# Mutating a minibinder against a Solobacterium lipocalin-like protein

The starting design was a 66-residue minibinder that laid two helices against a lipocalin-like domain-containing protein from Solobacterium. Every structure and outcome described here was computed, and none was measured.

Target sequence: MIRKITKLLMVSILFLITLTSCHKGSSDKNLIGQYSLVEIEKDGQAILADEIKVGDVTGFIIFNEDGTGTFMMLNDRLPFTWKDGKITGGDQTISYELDGDKLTLIISATEKIYLQRQK

Starting binder: SAVLRRTGLRLLRRLRAEGFSLADAALFFAEAKRKAERETFDDEESLFRFLERVAEGFAARVRAAQ

Computed backbone of the complex, before any changes:
Amino acid sequence: MIRKITKLLMVSILFLITLTSCHKGSSDKNLIGQYSLVEIEKDGQAILADEIKVGDVTGFIIFNEDGTGTFMMLNDRLPFTWKDGKITGGDQTISYELDGDKLTLIISATEKIYLQRQK
Amino acid sequence: SAVLRRTGLRLLRRLRAEGFSLADAALFFAEAKRKAERETFDDEESLFRFLERVAEGFAARVRAAQ
């Protein structure tokens, strides 16, 4: 039996379980607020928020009570909606993990965005 | 500087329009900012040409890795 195939199946199963848990773990009140960008991870590379500031403006995300939100980075403003543990914007739906004040956006298997709650 | 910021964002928007992801655009912006800060430029045109070469090199590396 090839260990790579077994590890891939286990990772896939855990990923699916995590998505389901995110749906159950959506205490909508806890997500509401504003979060500052900390780091972007892409293909094993890390980009710190300070490396991609535009002037004094650090990237950030806002979750509104009405189920809308906005992600701002590199002068690009990306509106989205959020419901039931999912964030939907444009043609993408992504999951997230919230651990206290630490928010992780899970864009894909190779791309994650880490943020810290403000205020 | 404002010129560097504006010029870098212009090239970033071109990369986004060519289908590069937001994370790739962030990687480009970080590289471009770092490289340009180590240089001096006579005018905005020379800065733009420099950053255009950085963007071209970046795009080539990303496409080769796909």

On the binder's first helix, Arg5, Leu9 and Leu12 rested against target loops carrying Val54, Gly55, Leu74 and Asn75, while Arg16 formed a salt bridge with target Asp76. Ser21, in the connecting loop, and Asp24, on the second helix, both made polar contacts with target Lys42.

The rest of the second helix met a largely hydrophobic surface. Binder Leu22 touched target Met73, Ala23 lay against Lys42 and Glu111, and Ala26 against Ile52. Further along, binder Leu27 reached target Gln45 and Ile47, and Phe29 spanned Ile52 and Leu74.

Each variant was built on and compared with the template, meaning the best design up to that point.

## Ala23→Ile

Ala23→Ile came out far ahead in the prediction. Near the start of the second helix, alanine had reached only target Lys42 and Glu111. Isoleucine kept both and extended to Ile107 and Ile113 on the target's strands. The branched side chain probably filled hydrophobic space that a methyl group had left open. This variant became the template.

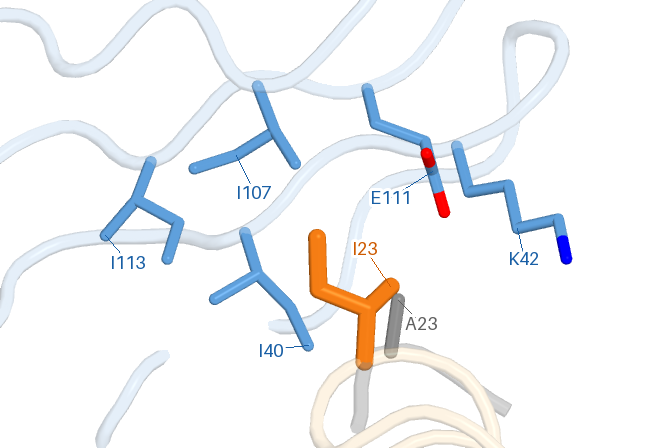
Ala23→Ile, with the old side chain in gray, the new one in orange, and target Ile40, Lys42, Ile107, Glu111 and Ile113 in blue. These views use one predicted model apiece and draw its polar contacts as dashes; a bond that most other predictions lack is treated as absent in the text.

## Arg16→Ile

The calculation strongly disfavored Arg16→Ile. The first helix lost its salt bridge to target Asp76, and isoleucine found no lasting contact in exchange. Binder Ile23 also lost touch with target Ile113, which suggests that the charge pair helped position more than its own helix.

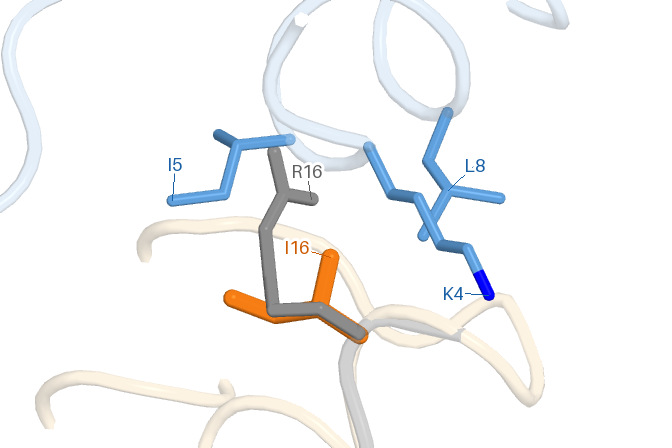
Arg16→Ile, with the old binder laid onto the new pose and target Lys4, Ile5 and Leu8 drawn.

## Arg16→Met

Arg16→Met fell behind the template in the prediction. Methionine only grazed target Asp76. It has much of arginine's length and flexibility, but without a positive charge it had little to offer a carboxylate.

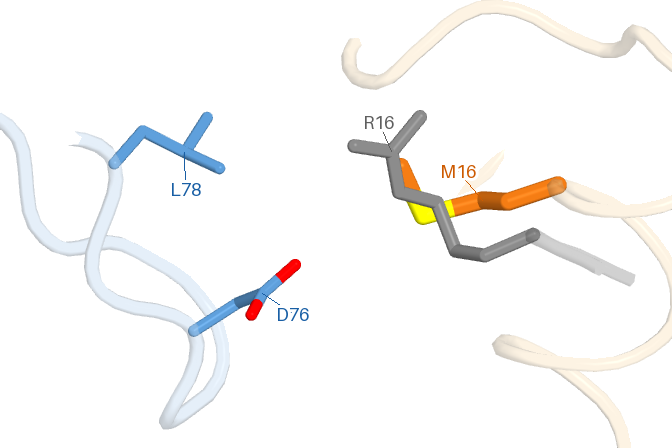
Arg16→Met beside target Asp76 and Leu78.

## Arg16→Asn

With Arg16→Asn, the design came out far behind. The salt bridge to target Asp76 disappeared, and asparagine held no consistent contact with the target. Although polar, it is short and neutral. Taken together, the three replacements suggested that this position needed both reach and charge, and Arg16 stayed.

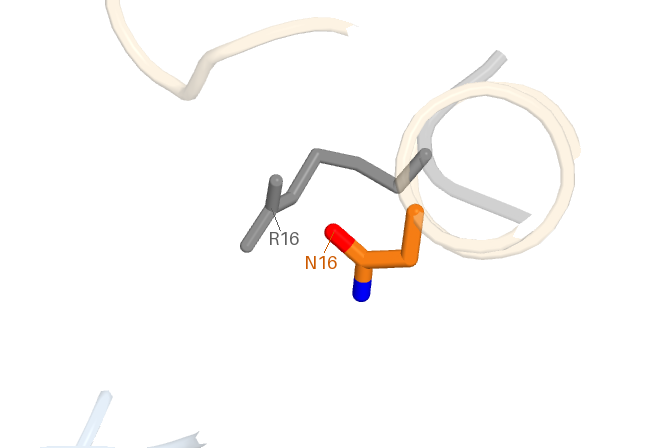
Arg16→Asn, with the old binder laid onto the new pose and no target residue near enough to draw.

## Ala26→Phe + Leu27→Thr

Ala26→Phe + Leu27→Thr was heavily disfavored by the calculation. In the template, these second-helix residues had sat against the target, Ala26 on Ile52 and Leu27 on Lys42 and Ile47. The variant could not be placed with confidence, so its contacts could not be read. A ring may have crowded position 26, or threonine may have covered too little at position 27, but the pair did not separate those possibilities.

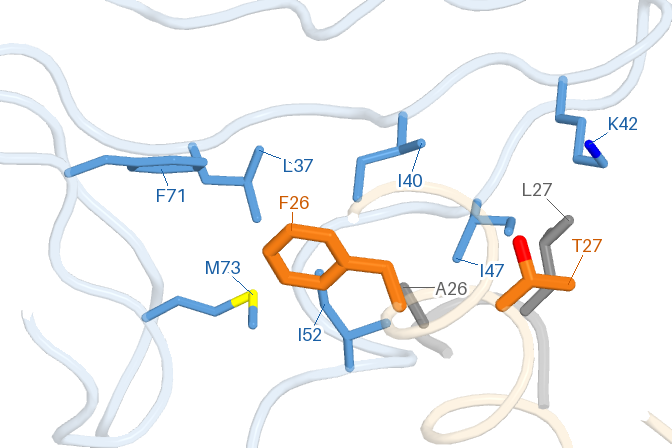
Ala26→Phe + Leu27→Thr, with target residues including Ile40, Lys42, Ile47, Ile52 and Met73.

## Thr7→Phe

Thr7→Phe came out about level with the template. Neither side chain at this first-helix position made a persistent contact with the target, so the added hydrophobic surface apparently had nothing to bury against it. Thr7 was retained.

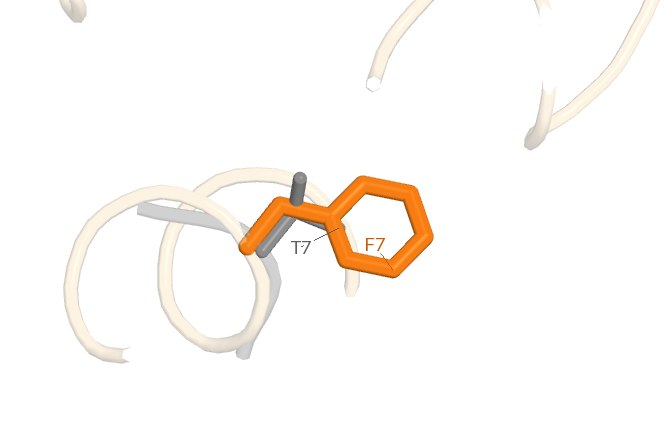
Thr7→Phe, with no target residue close enough to be shown.

## Ala26→Tyr

Ala26→Tyr landed far behind in the prediction. Alanine had fitted against target Ile52, whereas the tyrosine variant had no reliable placement on the target. Here an aromatic ring at position 26 was enough to do the damage alone. The likely reason is that the helix passed too close to the target to admit one, which would also fit the earlier phenylalanine result.

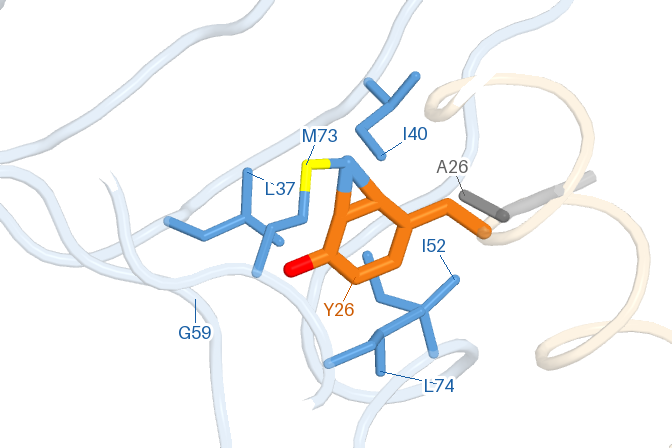
Ala26→Tyr among target Leu37, Ile40, Ile52, Gly59, Met73 and Leu74.

## Phe29→Met + Lys33→Glu

The calculation disfavored Phe29→Met + Lys33→Glu, both on the second helix. Methionine kept the contact with target Leu74 but gave up Ile52. Lys33 had donated a hydrogen bond to the backbone of target Glu51, and glutamate merely brushed that residue. On the first helix, binder Arg5 traded its packing against target Val54 and Gly55 for a hydrogen bond to the Lys53 backbone.

Reduced hydrophobic coverage and an acid placed near an acidic stretch of the target were both plausible costs, though neither was tested alone.

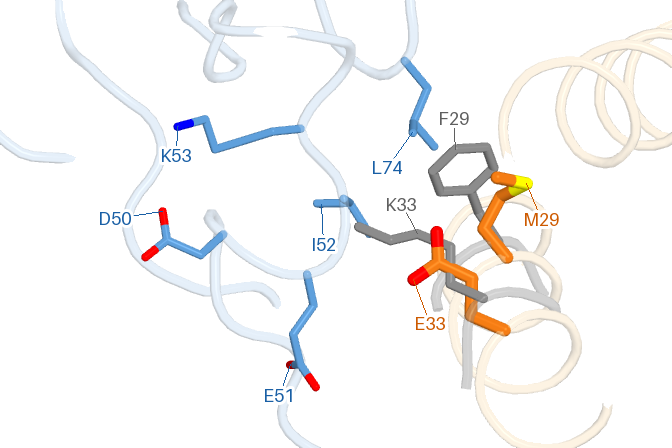
Phe29→Met + Lys33→Glu near target Asp50, Glu51, Ile52, Lys53 and Leu74.

## Leu27→Phe

Leu27→Phe was strongly favored by the calculation. Leucine had touched target Lys42 and Ile47, and phenylalanine added Glu41, Gln45 and Ala46. These strand residues seem to offer a broad surface for a flat ring, since even polar residues have backbone and side-chain carbons to pack against. Unlike its neighbor at 26, position 27 evidently had room to grow. Phe27 joined Ile23 in the template.

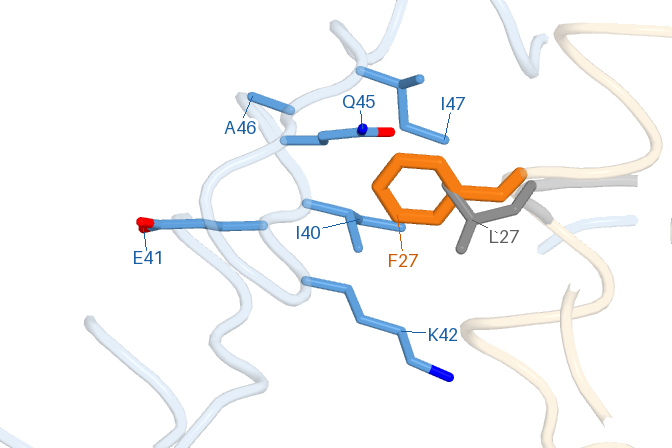
Leu27→Phe against target Ile40, Glu41, Lys42, Gln45, Ala46 and Ile47.

## Leu9→Tyr + Ile23→Lys

The prediction put Leu9→Tyr + Ile23→Lys far behind. In the template, binder Leu9 had touched target Val54, and Ile23 had nestled among target Ile40, Lys42, Ile107, Glu111 and Ile113. No trustworthy pose emerged for the variant. Burying a charge among isoleucines and beside another lysine would probably be costly, even with Glu111 nearby, but the bulkier residue at position 9 may also have contributed.

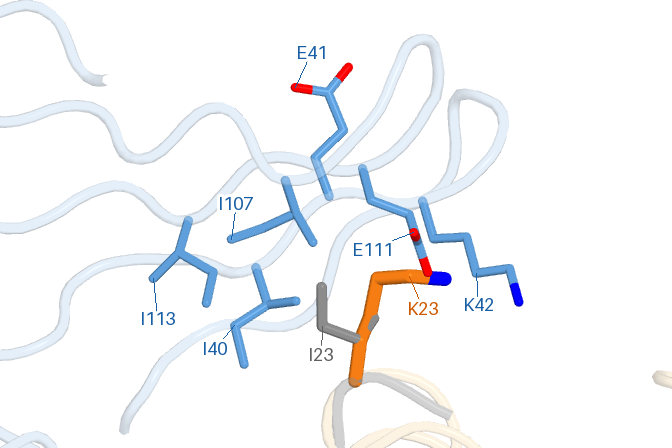
Ile23→Lys, with the variant laid onto the earlier design's pose beside target Ile40, Glu41, Lys42, Ile107, Glu111 and Ile113.

## Ile23→Phe

Ile23→Phe was strongly disfavored. The ring still met target Ile40, Lys42, Glu111 and Ile113, and it picked up Glu41 and Lys112 while losing Ile107. Touching more residues therefore did not mean a better fit. The contacts did not fully explain so large a drop, although a rigid ring may have been unable to settle into the space that isoleucine occupied.

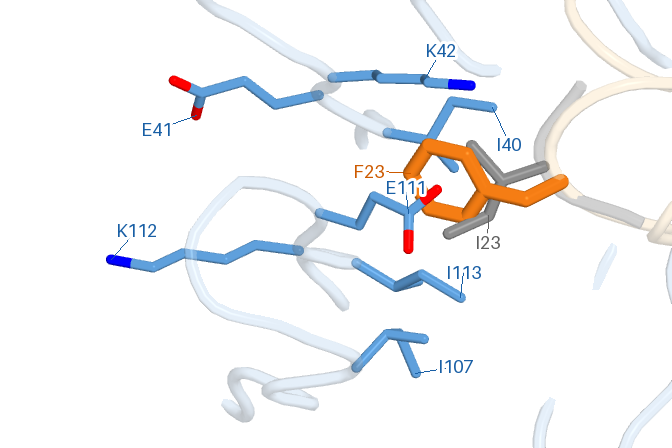
Ile23→Phe with target Ile40, Glu41, Lys42, Ile107, Glu111, Lys112 and Ile113.

## Leu22→Gln + Phe27→Met

Leu22→Gln + Phe27→Met came out behind in the prediction. At the start of the second helix, Leu22 had contacted target Phe71, Met73 and Asp76. Glutamine kept the first two, added Leu78 and formed a hydrogen bond to the Asp76 backbone. Methionine at 27 held only target Gln45 and Ile47, releasing Glu41, Lys42 and Ala46.

The new hydrogen bond apparently did not pay for the lost ring, for the burial of a polar amide on a hydrophobic patch, or for both.

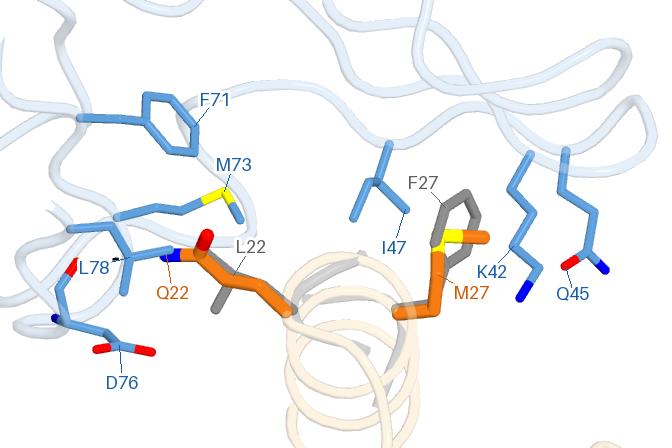
Leu22→Gln + Phe27→Met with target Lys42, Gln45, Ile47, Phe71, Met73, Asp76 and Leu78.

## Asp24→Met + Phe27→Tyr

The calculation placed Asp24→Met + Phe27→Tyr far behind the template. Binder Asp24 had paired with target Lys42 while sitting near the like charge of Glu111. Methionine removed that possible repulsion, but reduced the salt bridge to simple packing. Tyrosine formed hydrogen bonds to the backbone of target Lys42 and Gln45 and still lay against them and Ile47, yet it lost Glu41 and Ala46.

Either the missing charge pair or the altered seating of the ring could have been responsible. Asp24 and Phe27 both stayed.

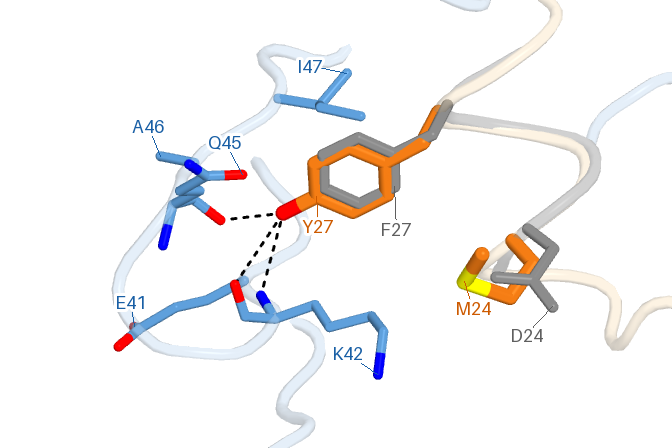
Asp24→Met + Phe27→Tyr, with the old binder laid onto the new pose and target Glu41, Lys42, Gln45, Ala46 and Ile47 drawn.

## Arg5→Met + Leu12→Val

Arg5→Met + Leu12→Val came out ahead in the prediction. The local changes on the first helix were modest: methionine kept target Val54 and let go of Gly55, and valine touched target Leu74 as leucine had. The gains appeared elsewhere. Binder Leu9 reached target Asn75, Phe29 reached Val54, and Lys33 added a hydrogen bond to the backbone of target Lys53.

The smaller side chains may have let both helices settle more closely against the target's loops, though neither mutation could be credited separately. Both were carried into the template.

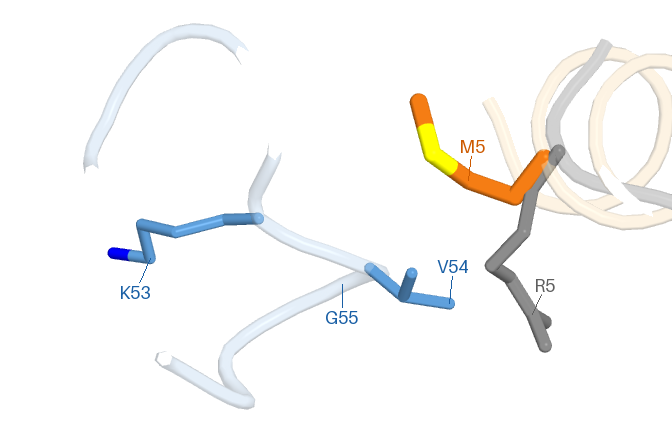
Arg5→Met beside target Lys53, Val54 and Gly55.

## Lys33→Arg

Lys33→Arg left the prediction essentially unchanged. Lysine had formed hydrogen bonds to the backbone of target Glu51 and Lys53. Arginine bonded to the Asp50 backbone instead, and binder Phe29 lost its contact with target Val54. Either long, positive side chain seemed able to find a carbonyl along this stretch, and the template kept lysine.

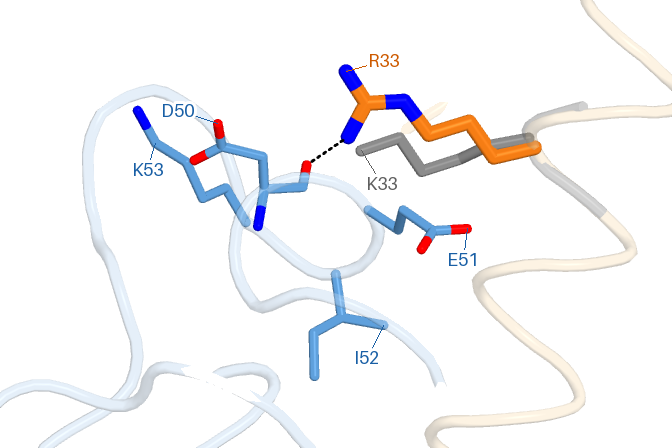
Lys33→Arg alongside target Asp50, Glu51, Ile52 and Lys53.

## Leu9→Trp

Leu9→Trp was disfavored by the calculation. From the first helix, leucine had bridged two target loops, touching Val54 on one and Leu74 and Asn75 on the other. Tryptophan retained only Asn75. Binder Lys33 also lost its hydrogen bond to target Lys53, and Asp24 came close to the negative charge of target Glu111. The large indole probably fitted poorly between the loops and shifted the binder, and the mutation was not kept.

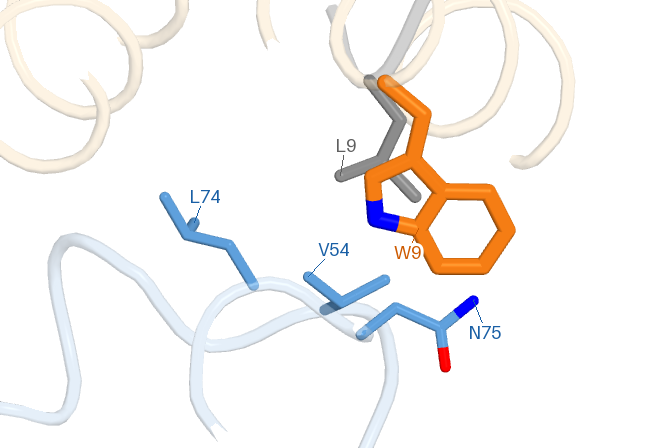
Leu9→Trp near target Val54, Leu74 and Asn75.

## The final design

The best design in the series combined Arg5→Met + Leu12→Val + Ala23→Ile + Leu27→Phe. It came out far ahead of the starting design, with a confidently predicted interface.

Final binder: SAVLMRTGLRLVRRLRAEGFSLIDAAFFFAEAKRKAERETFDDEESLFRFLERVAEGFAARVRAAQ

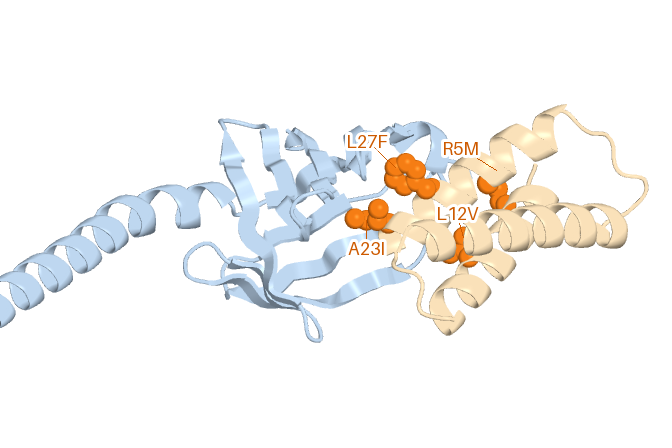
The whole final complex, with the target in pale blue, the binder in pale orange and the side chains that differ from the start as orange spheres.

## What this target wants from a binder

The predictions favored hydrophobic side chains matched in shape to each site, above all on the second helix. Binder position 23 did best with a branched aliphatic residue against target Ile40, Ile107 and Ile113, and position 27 with phenylalanine across Lys42, Gln45, Ala46 and Ile47. Position 26 favored a small alanine over target Ile52. Binder Leu22 and Phe29 completed this face, although each was changed only as part of a pair.

On the first helix, the calculation favored moderately sized nonpolar residues against the target's Val54 and Leu74 loops: leucine at 9, with methionine at 5 and valine at 12 taken together. Around these, it preferred arginine at 16, paired with target Asp76, to every replacement tried. The best design also had salt bridges from binder Asp24 to target Lys42 and from binder Arg34 to target Glu51, while either lysine or arginine served at 33.

The predictions argued against aromatic rings at 23 and 26, tryptophan at 9 and a neutral residue at 16. Paired mutations cast less certain doubt on lysine at 23, glutamate at 33 and the loss of the acid at 24. Added bulk away from the interface brought no predicted benefit, and new hydrogen bonds did not rescue variants that gave up packing or a salt bridge.